Scientist: The target is a MoaD/ThiS family protein from an Elusimicrobiota bacterium.

Target sequence: MNYTIECEVFGALQKKIKKNKFTLKIKEGTTYEQLLTKSLKFSPEHSRHLTIISNSKSVGDFSEKIPNKANIKVLMAIGGG

Starting nanobody, numbered sequentially like the target: QVQLQESGGGSVQAGGSLKLSCAASGRSLSNAGMGWFRQAPGQDREFVATIDSRGAAYYADSVKGRFTISRDNAKNTGYLQMNSLKPEDTAVYYCAAIYVDPGRPFKQLTYWGQGTQVTVSS

A model of the two together, with the target as the first chain:
Amino acid sequence: MNYTIECEVFGALQKKIKKNKFTLKIKEGTTYEQLLTKSLKFSPEHSRHLTIISNSKSVGDFSEKIPNKANIKVLMAIGGG
Amino acid sequence: QVQLQESGGGSVQAGGSLKLSCAASGRSLSNAGMGWFRQAPGQDREFVATIDSRGAAYYADSVKGRFTISRDNAKNTGYLQMNSLKPEDTAVYYCAAIYVDPGRPFKQLTYWGQGTQVTVSS
């Protein structure tokens, strides 16, 4: 039931996490929102301004479930609209 | 919708410089995050640099000190200045614009350009 993923965190986020690349174990069915808010401990407000690249593709909907063995990059990219 | 068009790619010798542009149309970039990504043959797309709407820039370790991302909101254009180029920088470079959906805080709209080739020969 546990998935293994690789995460890479960029920019100012590296100071908060104190790592730039690491492996996490997550439960099957974990969403990108849950990764940010529960695993990485970002507030929901802060999380909505982060950009996630998963397996080289932009994740636009953070309610999507993370696949096993995903390679995830978390970036600070701030936009409005 | 926003359309992004990269330009400024080409071939240079190692140690050379290029400046990429990403011109946006259809929507203002003033509230967007912007990024540059690259993809070499047989490799996954790799993060290069981002710049937020206030001008704060972040870089991949492999390009720090050599590349500079910037933006000119009046021209609706982002830039990537690439100095001290290495053969390892050879890739197609893609511009991205990232907008936050105000009604769906965990949904983002990301738009990609078509890419511009950069080739660095030794």
């Amino acid at each position: 039931m546990n998935y293994t993923i690789e995460c890479e965190v960029f920019g100012a986020l590296q100071k908060k996490i104190k790592k730039n690349k690491f492996t996490l174990k997550i439960k099957e069915g974990t969403t990108y929102e849950q990764l940010l808010t529960k695993s990485l401990k970002f507030s929901p407000e802060h999380s909505r301004h982060l950009t996630i690249i998963s397996n080289s593709k932009s994740v636009g909907d953070f309610s999507e479930k993370i696949p096993n063995k995903a390679n995830i990059k978390v970036l600070m990219a701030i936009g409005g609209g | 919708q926003v359309q992004l068009q990269e330009s400024g790619g080409g071939s240079v010798q190692a140690g050379g410089s290029l400046k990429l542009s990403c011109a946006a149309s259809g929507r203002s970039l003033s509230n967007a995050g912007m990024g540059w990504f690259r993809q070499a043959p047989g490799q996954d797309r790799e993060f290069v640099a981002t710049i937020d709407s206030r001008g704060a820039a972040y870089y991949a370790d492999s390009v720090k000190g050599r590349f500079t991302i910037s933006r000119d909101n009046a021209k609706n254009t982002g830039y990537l200045q690439m100095n001290s180029l290495k053969p390892e920088d050879t890739a197609v470079y893609y511009c991205a614009a990232i907008y936050v959906d105000p009604g769906r805080p965990f949904k983002q709209l990301t738009y990609w350009g078509q890419g511009t080739q950069v080739t660095v020969s030794s």

Colleague: All structures and binding outcomes here are computed, and no experiment supports them.

Scientist: What does Tyr58Met in the binder's CDR2 do?

Colleague: It gives a better predicted binder and becomes the incumbent. Tyr58 rests against the target's Met76, whereas Met58 reaches Phe10, Ile53, Lys73, Val74 and Leu75. A flexible, nonpolar chain probably fits these largely hydrophobic strands more easily than a rigid ring. Elsewhere, binder Ser53 gains a backbone hydrogen bond with target Ala77, and binder Asp61 a salt bridge with target Lys73.

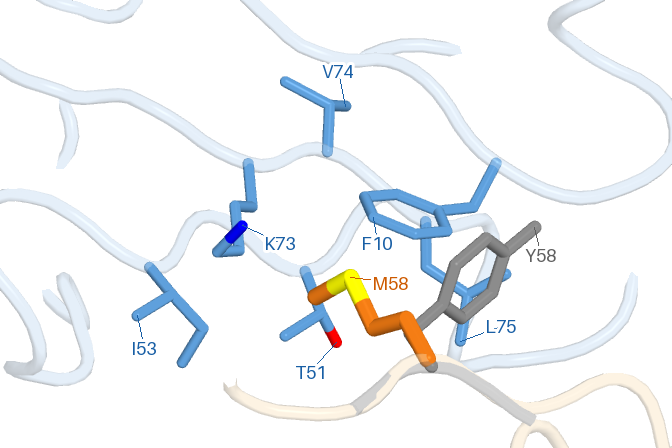
Tyr58Met near target Phe10, Ile53, Lys73 and Leu75, with the old binder laid onto the new pose, the old side chain gray, the new one orange and target residues blue. Dashes in these pictures mark polar contacts in a single prediction; some don't hold up in repeat predictions, and the text doesn't count them.

Scientist: And Lys107Ser, in CDR3?

Colleague: That is computed to be unfavorable, so Lys107 stays. Lysine lies against the target's Asp61, while serine gives up that contact and hydrogen-bonds to the backbone of target Gly60. A long, positive side chain may suit the acidic neighbor better, though contacts also change elsewhere.

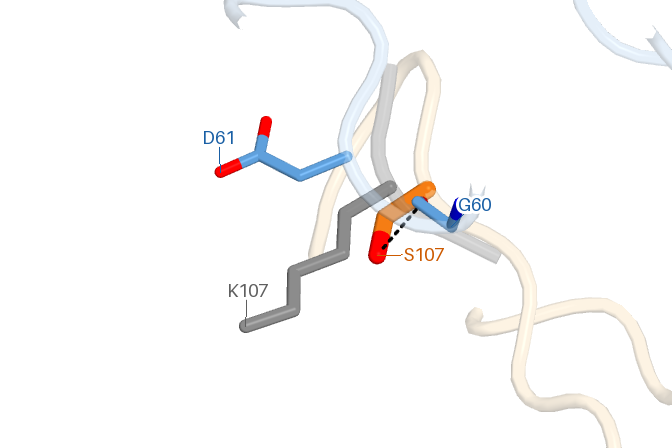
Lys107Ser beside target Gly60 and Asp61.

Scientist: What about Asp52Ala in CDR2, together with Pro105Tyr and Phe106Trp in CDR3?

Colleague: This variant is a far better predicted binder, and all three substitutions pass into the incumbent. Asp52 touches the target's Met76 and Ala77, while Ala52 meets Leu75 and takes a charge away from a nonpolar surface. Pro105 contacts only target Arg48, but Tyr105 adds Pro44 and hydrogen bonds to Glu45 and Arg48. Trp106 keeps phenylalanine's contacts with target Glu33, Pro44 and Phe62, including the backbone hydrogen bond to Phe62, and extends to Thr37, Ser47 and Arg48. The larger ring plausibly fills this mostly helical site more completely, but the variant cannot tell us each substitution's share.

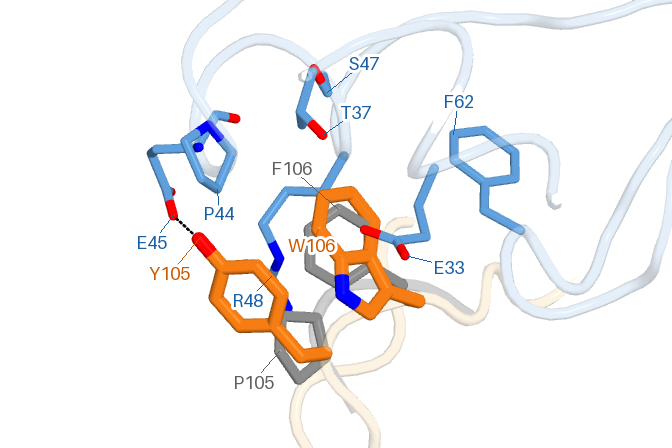
Phe106Trp and Pro105Tyr among target Glu33, Thr37, Pro44, Glu45, Arg48 and Phe62.

Scientist: How does Ala52Tyr fare?

Colleague: It is computed to be strongly unfavorable, and alanine is retained. Ala52 sits against the target's Leu75, but with tyrosine the complex has no reliable predicted arrangement. Crowding is a possible cause, though there are no trustworthy new contacts to check.

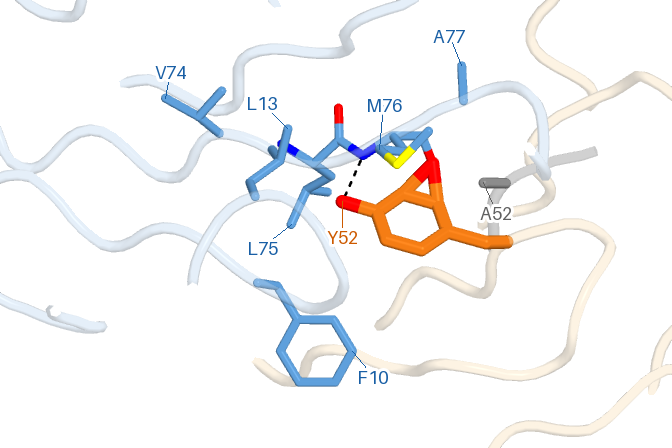
Ala52Tyr near target Phe10, Leu75, Met76 and Ala77.

Scientist: Suppose we make Trp106Asn.

Colleague: We get a much poorer predicted binder and keep Trp106. Asparagine preserves the backbone bond with target Phe62 and hydrogen-bonds to Glu33, but tryptophan's broad packing disappears. The binder's Tyr105 also loses hydrogen bonds to target Glu45 and Arg48. One polar contact apparently cannot replace the surface the ring covers.

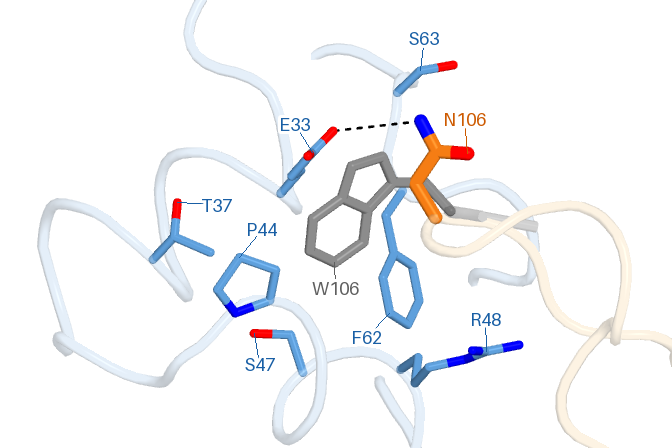
Trp106Asn among target Glu33, Thr37, Pro44, Arg48 and Phe62.

Scientist: What happens with Ala56Arg in CDR2?

Colleague: It is computed to be roughly neutral, so the incumbent stands. Ala56 only grazes the target's Gly11, Leu75 and Met76. Arginine lies along Gly11 and Ala12 without finding a salt bridge, which suggests a peripheral position with room to spare and little to gain.

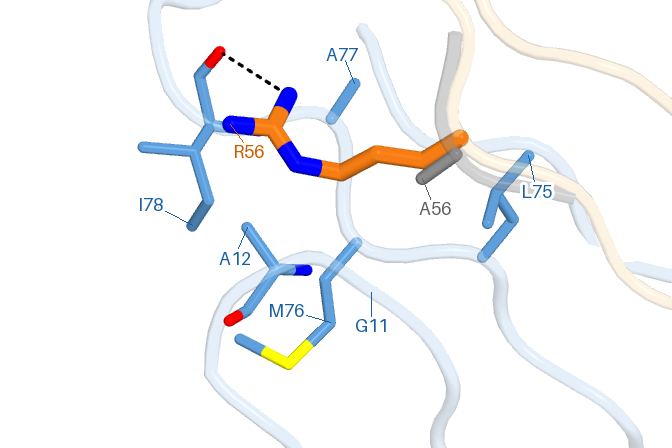
Ala56Arg near target Gly11, Ala12, Leu75 and Met76.

Scientist: And Gln108Trp, back in CDR3?

Colleague: That is a far poorer predicted binder, and glutamine stays. Gln108 hydrogen-bonds to the backbones of target Arg48 and Leu50, pairs its own backbone with Gly60, and leans on Phe62. With tryptophan, the binder's placement becomes uncertain. I infer that the slim amide suits those backbone groups in a way a bulky ring cannot.

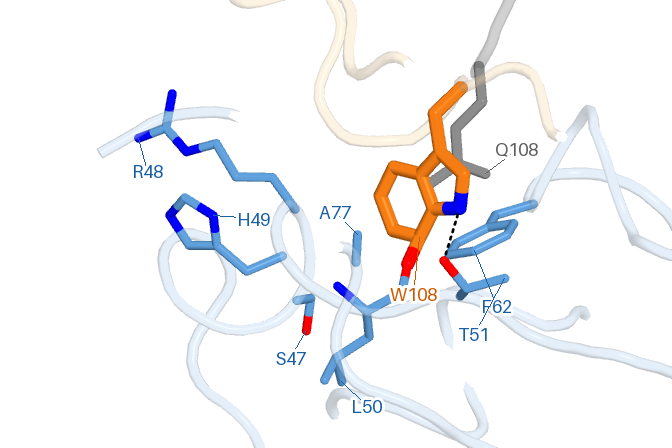
Gln108Trp near target Arg48, Leu50, Thr51 and Phe62.

Scientist: What does Tyr105Trp give?

Colleague: The substitution is computed to be highly unfavorable, so Tyr105 is kept. Tyrosine's hydrogen bonds to target Glu45 and Arg48 vanish, and the binder shifts. Trp105 now touches target Glu33, Thr37, Pro44, Ser47, Arg48 and Phe62, the site Trp106 occupies in the incumbent. In the framework, binder Asp44 loses its salt bridge with target Lys57, and binder Phe47 its backbone bond with target Ser56. The added tryptophan seems to compete for that site and pull the interface out of register.

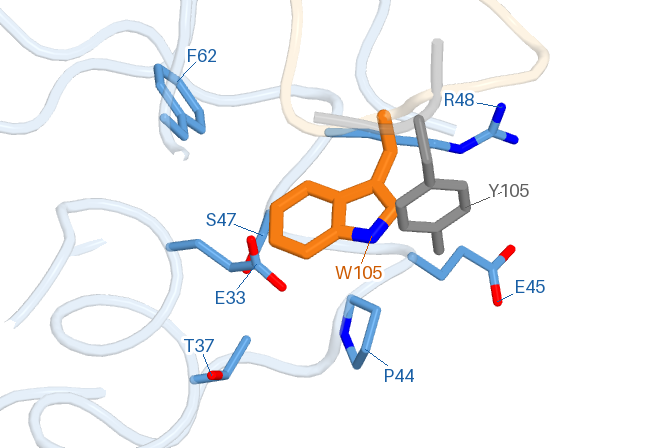
Tyr105Trp among target Glu33, Thr37, Pro44, Glu45, Arg48 and Phe62.

Scientist: How about Trp106Tyr?

Colleague: It makes a much poorer predicted binder and is dropped. Tyrosine still contacts the target's Glu33 and Phe62, and adds a hydrogen bond to Glu33, but it misses Thr37, Pro44, Ser47 and Arg48. Binder Ala52 and Met58 lose contacts too. Being aromatic appears insufficient without tryptophan's size and shape.

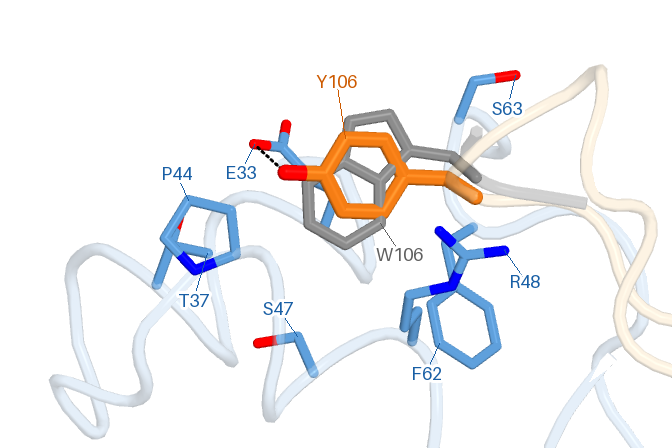
Trp106Tyr among target Glu33, Thr37, Pro44, Ser47, Arg48 and Phe62.

Scientist: And Trp106Leu?

Colleague: Leucine is computed to be unfavorable, though less severely, and the incumbent holds. It touches target Glu33, Phe62 and Ser63 but leaves the rest of tryptophan's site uncovered, and binder Tyr105 loses its hydrogen bonds. Binder Lys107 gains a salt bridge with target Asp61, which may soften the loss, although the contacts don't settle why leucine costs less than tyrosine.

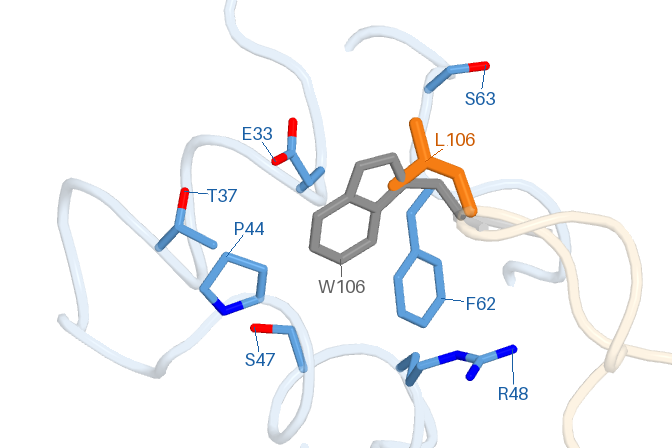
Trp106Leu near target Glu33, Thr37, Pro44, Phe62 and Ser63.

Scientist: What about Thr50Glu in CDR2?

Colleague: This is a better predicted binder and takes over as the incumbent. Thr50 simply touches the target's Thr51. Glutamate keeps that contact, adds a hydrogen bond to it and reaches Leu75, so its length and polar tip both seem useful. Binder Asn31 and Ser53 gain backbone hydrogen bonds with target Gly79 and Ala77, respectively. In exchange, binder Met58 loses target Thr51 and Val74, and Tyr105 loses its bond to the backbone of target Glu45.

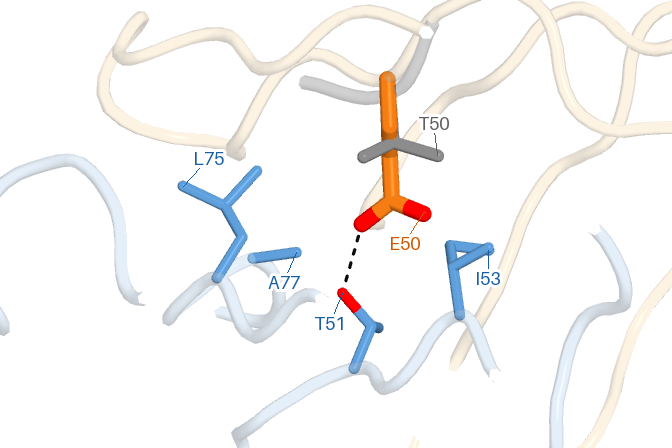
Thr50Glu beside target Thr51, Ile53, Leu75 and Ala77.

Scientist: What if Tyr105Asp, Trp106Glu and Gln108Val come together?

Colleague: The combination is computed to be very unfavorable, and none of it is kept. No dependable binding arrangement emerges. The rings that cover the target's Pro44 and Arg48 are gone, as is the amide that bonds to its backbone. The new acids might also be repelled by target Glu33 and Glu45, but these effects cannot be separated.

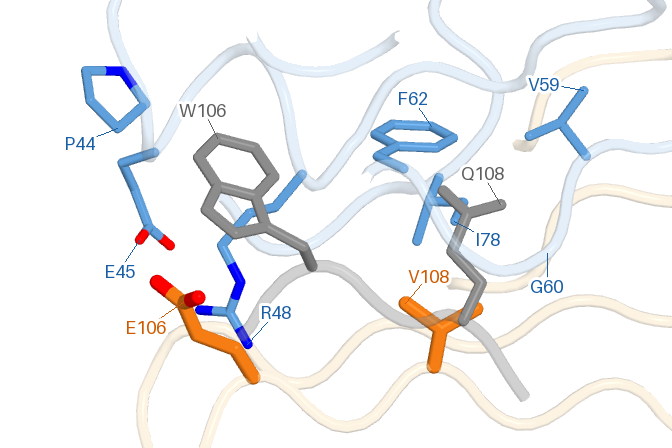
Trp106Glu and Gln108Val near target Pro44, Glu45, Arg48, Gly60 and Phe62, with the variant laid onto the earlier design's pose.

Scientist: And Met58Tyr with Val100Asp and Trp106Phe?

Colleague: A far poorer predicted binder results, leaving the incumbent in place. Tyr58 keeps the target's Phe10 and Leu75 but loses Lys73, and binder Asp61 loses its salt bridge to that lysine. In CDR3, Asp100 forms a salt bridge with target Arg48 but gives up valine's contacts with His49 and Ile78. Phe106 no longer reaches Arg48. The new ion pair doesn't appear to offset the losses, though no single substitution can be blamed.

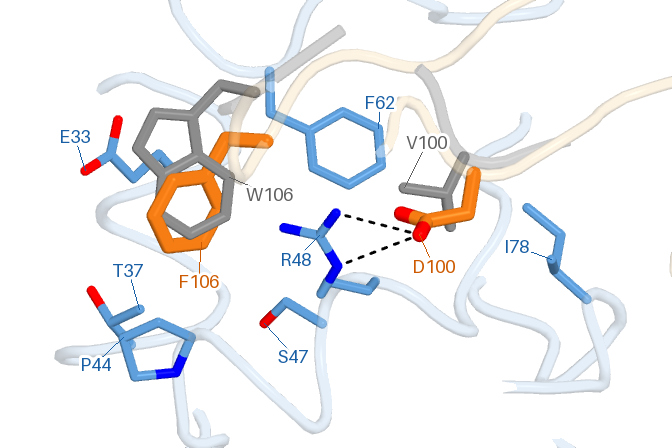
Trp106Phe and Val100Asp near target Glu33, Pro44, Arg48, Phe62 and Ile78.

Scientist: What does Pro102Met do in CDR3?

Colleague: It is computed to be strongly unfavorable, so proline remains. Pro102 only brushes the target's Arg48, yet with methionine the binder has no well-defined placement. Direct contacts don't explain this. Proline restricts the backbone, so it may hold the loop in a shape that presents the neighboring residues.

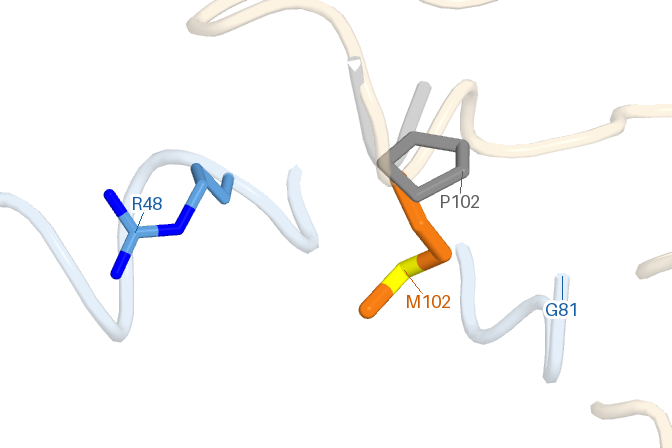
Pro102Met near target Arg48 and Gly81.

Scientist: How about Met58Tyr, Gly103Ser and Trp106Phe?

Colleague: That is a much poorer predicted binder, and it is set aside. Tyr58 gains a hydrogen bond to the backbone of target Met76 but loses Lys73, and the salt bridge from binder Asp61 goes again. Phe106 falls short of target Arg48. Gly103 has no stable contact, and serine only skims Arg48. Both this variant and the Val100Asp one restore Tyr58 and Phe106, which casts suspicion on that pair without clearing the other substitutions.

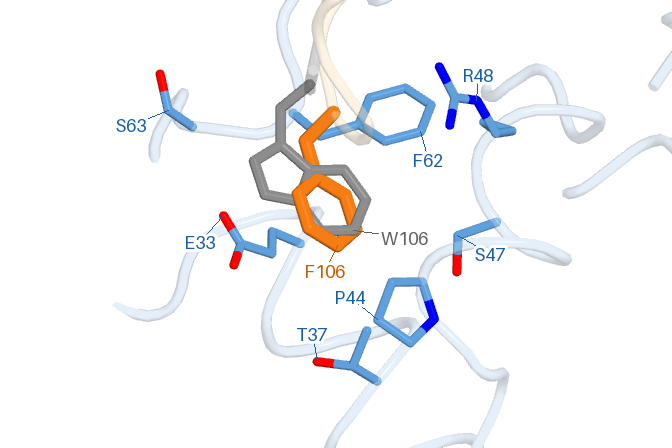
Trp106Phe among target Glu33, Thr37, Pro44, Ser47, Arg48 and Phe62.

Scientist: And Ala52Tyr, now with Glu50 present?

Colleague: It is computed to be unfavorable, though less so than before, and Ala52 stays. Alanine touches the target's Leu75 and Ala77, while tyrosine trades Leu75 for Met76. Other contacts appear, but binder Ser53 loses its hydrogen bonds to the backbones of target Ala77 and Gly79. Both tyrosine variants suggest that bulk here keeps CDR2 from seating well.

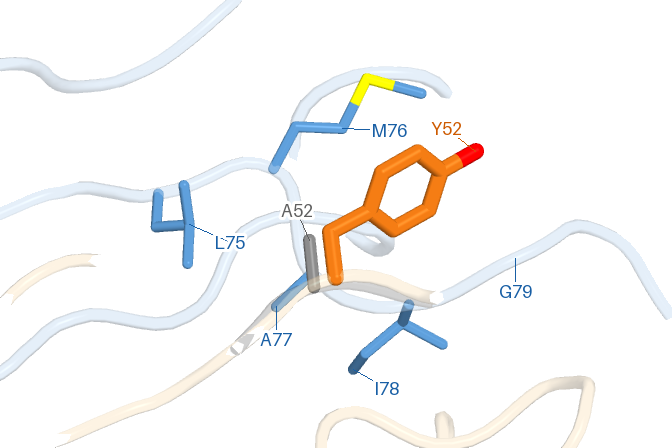
Ala52Tyr beside target Leu75, Met76, Ala77, Ile78 and Gly79.

Scientist: Which design comes out best overall?

Colleague: The incumbent carrying Thr50Glu, Asp52Ala, Tyr58Met, Pro105Tyr and Phe106Trp. It is a far better predicted binder than the starting nanobody, and its interface is modelled with confidence.

Final sequence: QVQLQESGGGSVQAGGSLKLSCAASGRSLSNAGMGWFRQAPGQDREFVAEIASRGAAMYADSVKGRFTISRDNAKNTGYLQMNSLKPEDTAVYYCAAIYVDPGRYWKQLTYWGQGTQVTVSS

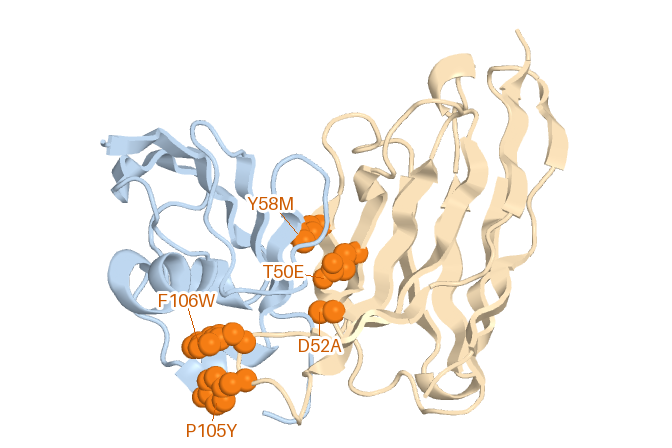
The whole final complex, with the target pale blue, the binder pale orange and side chains that differ from the start as orange spheres.

Scientist: So what does this target want from a binder?

Colleague: In CDR3, the predictions favor tryptophan at 106, spanning the target site from Glu33 and Thr37 to Pro44, Arg48 and Phe62. They favor tyrosine beside it at 105, a glutamine at 108 to bond with the target's backbone, lysine at 107 near target Asp61, and proline at 102, probably for loop shape.

In CDR2, they favor flexible methionine at 58 against target Phe10, Lys73 and Leu75, small alanine at 52, and glutamate at 50 reaching target Thr51. Position 56 accepts arginine without benefit. Framework Phe37, Asp44 and Phe47 extend the modelled interface over target Ile53 and the Ser56 to Ser58 loop, though no variant tests them.

The predictions argue against tyrosine at 52, tryptophan at 105 or 108, and anything smaller than tryptophan at 106, even when it brings a new hydrogen bond.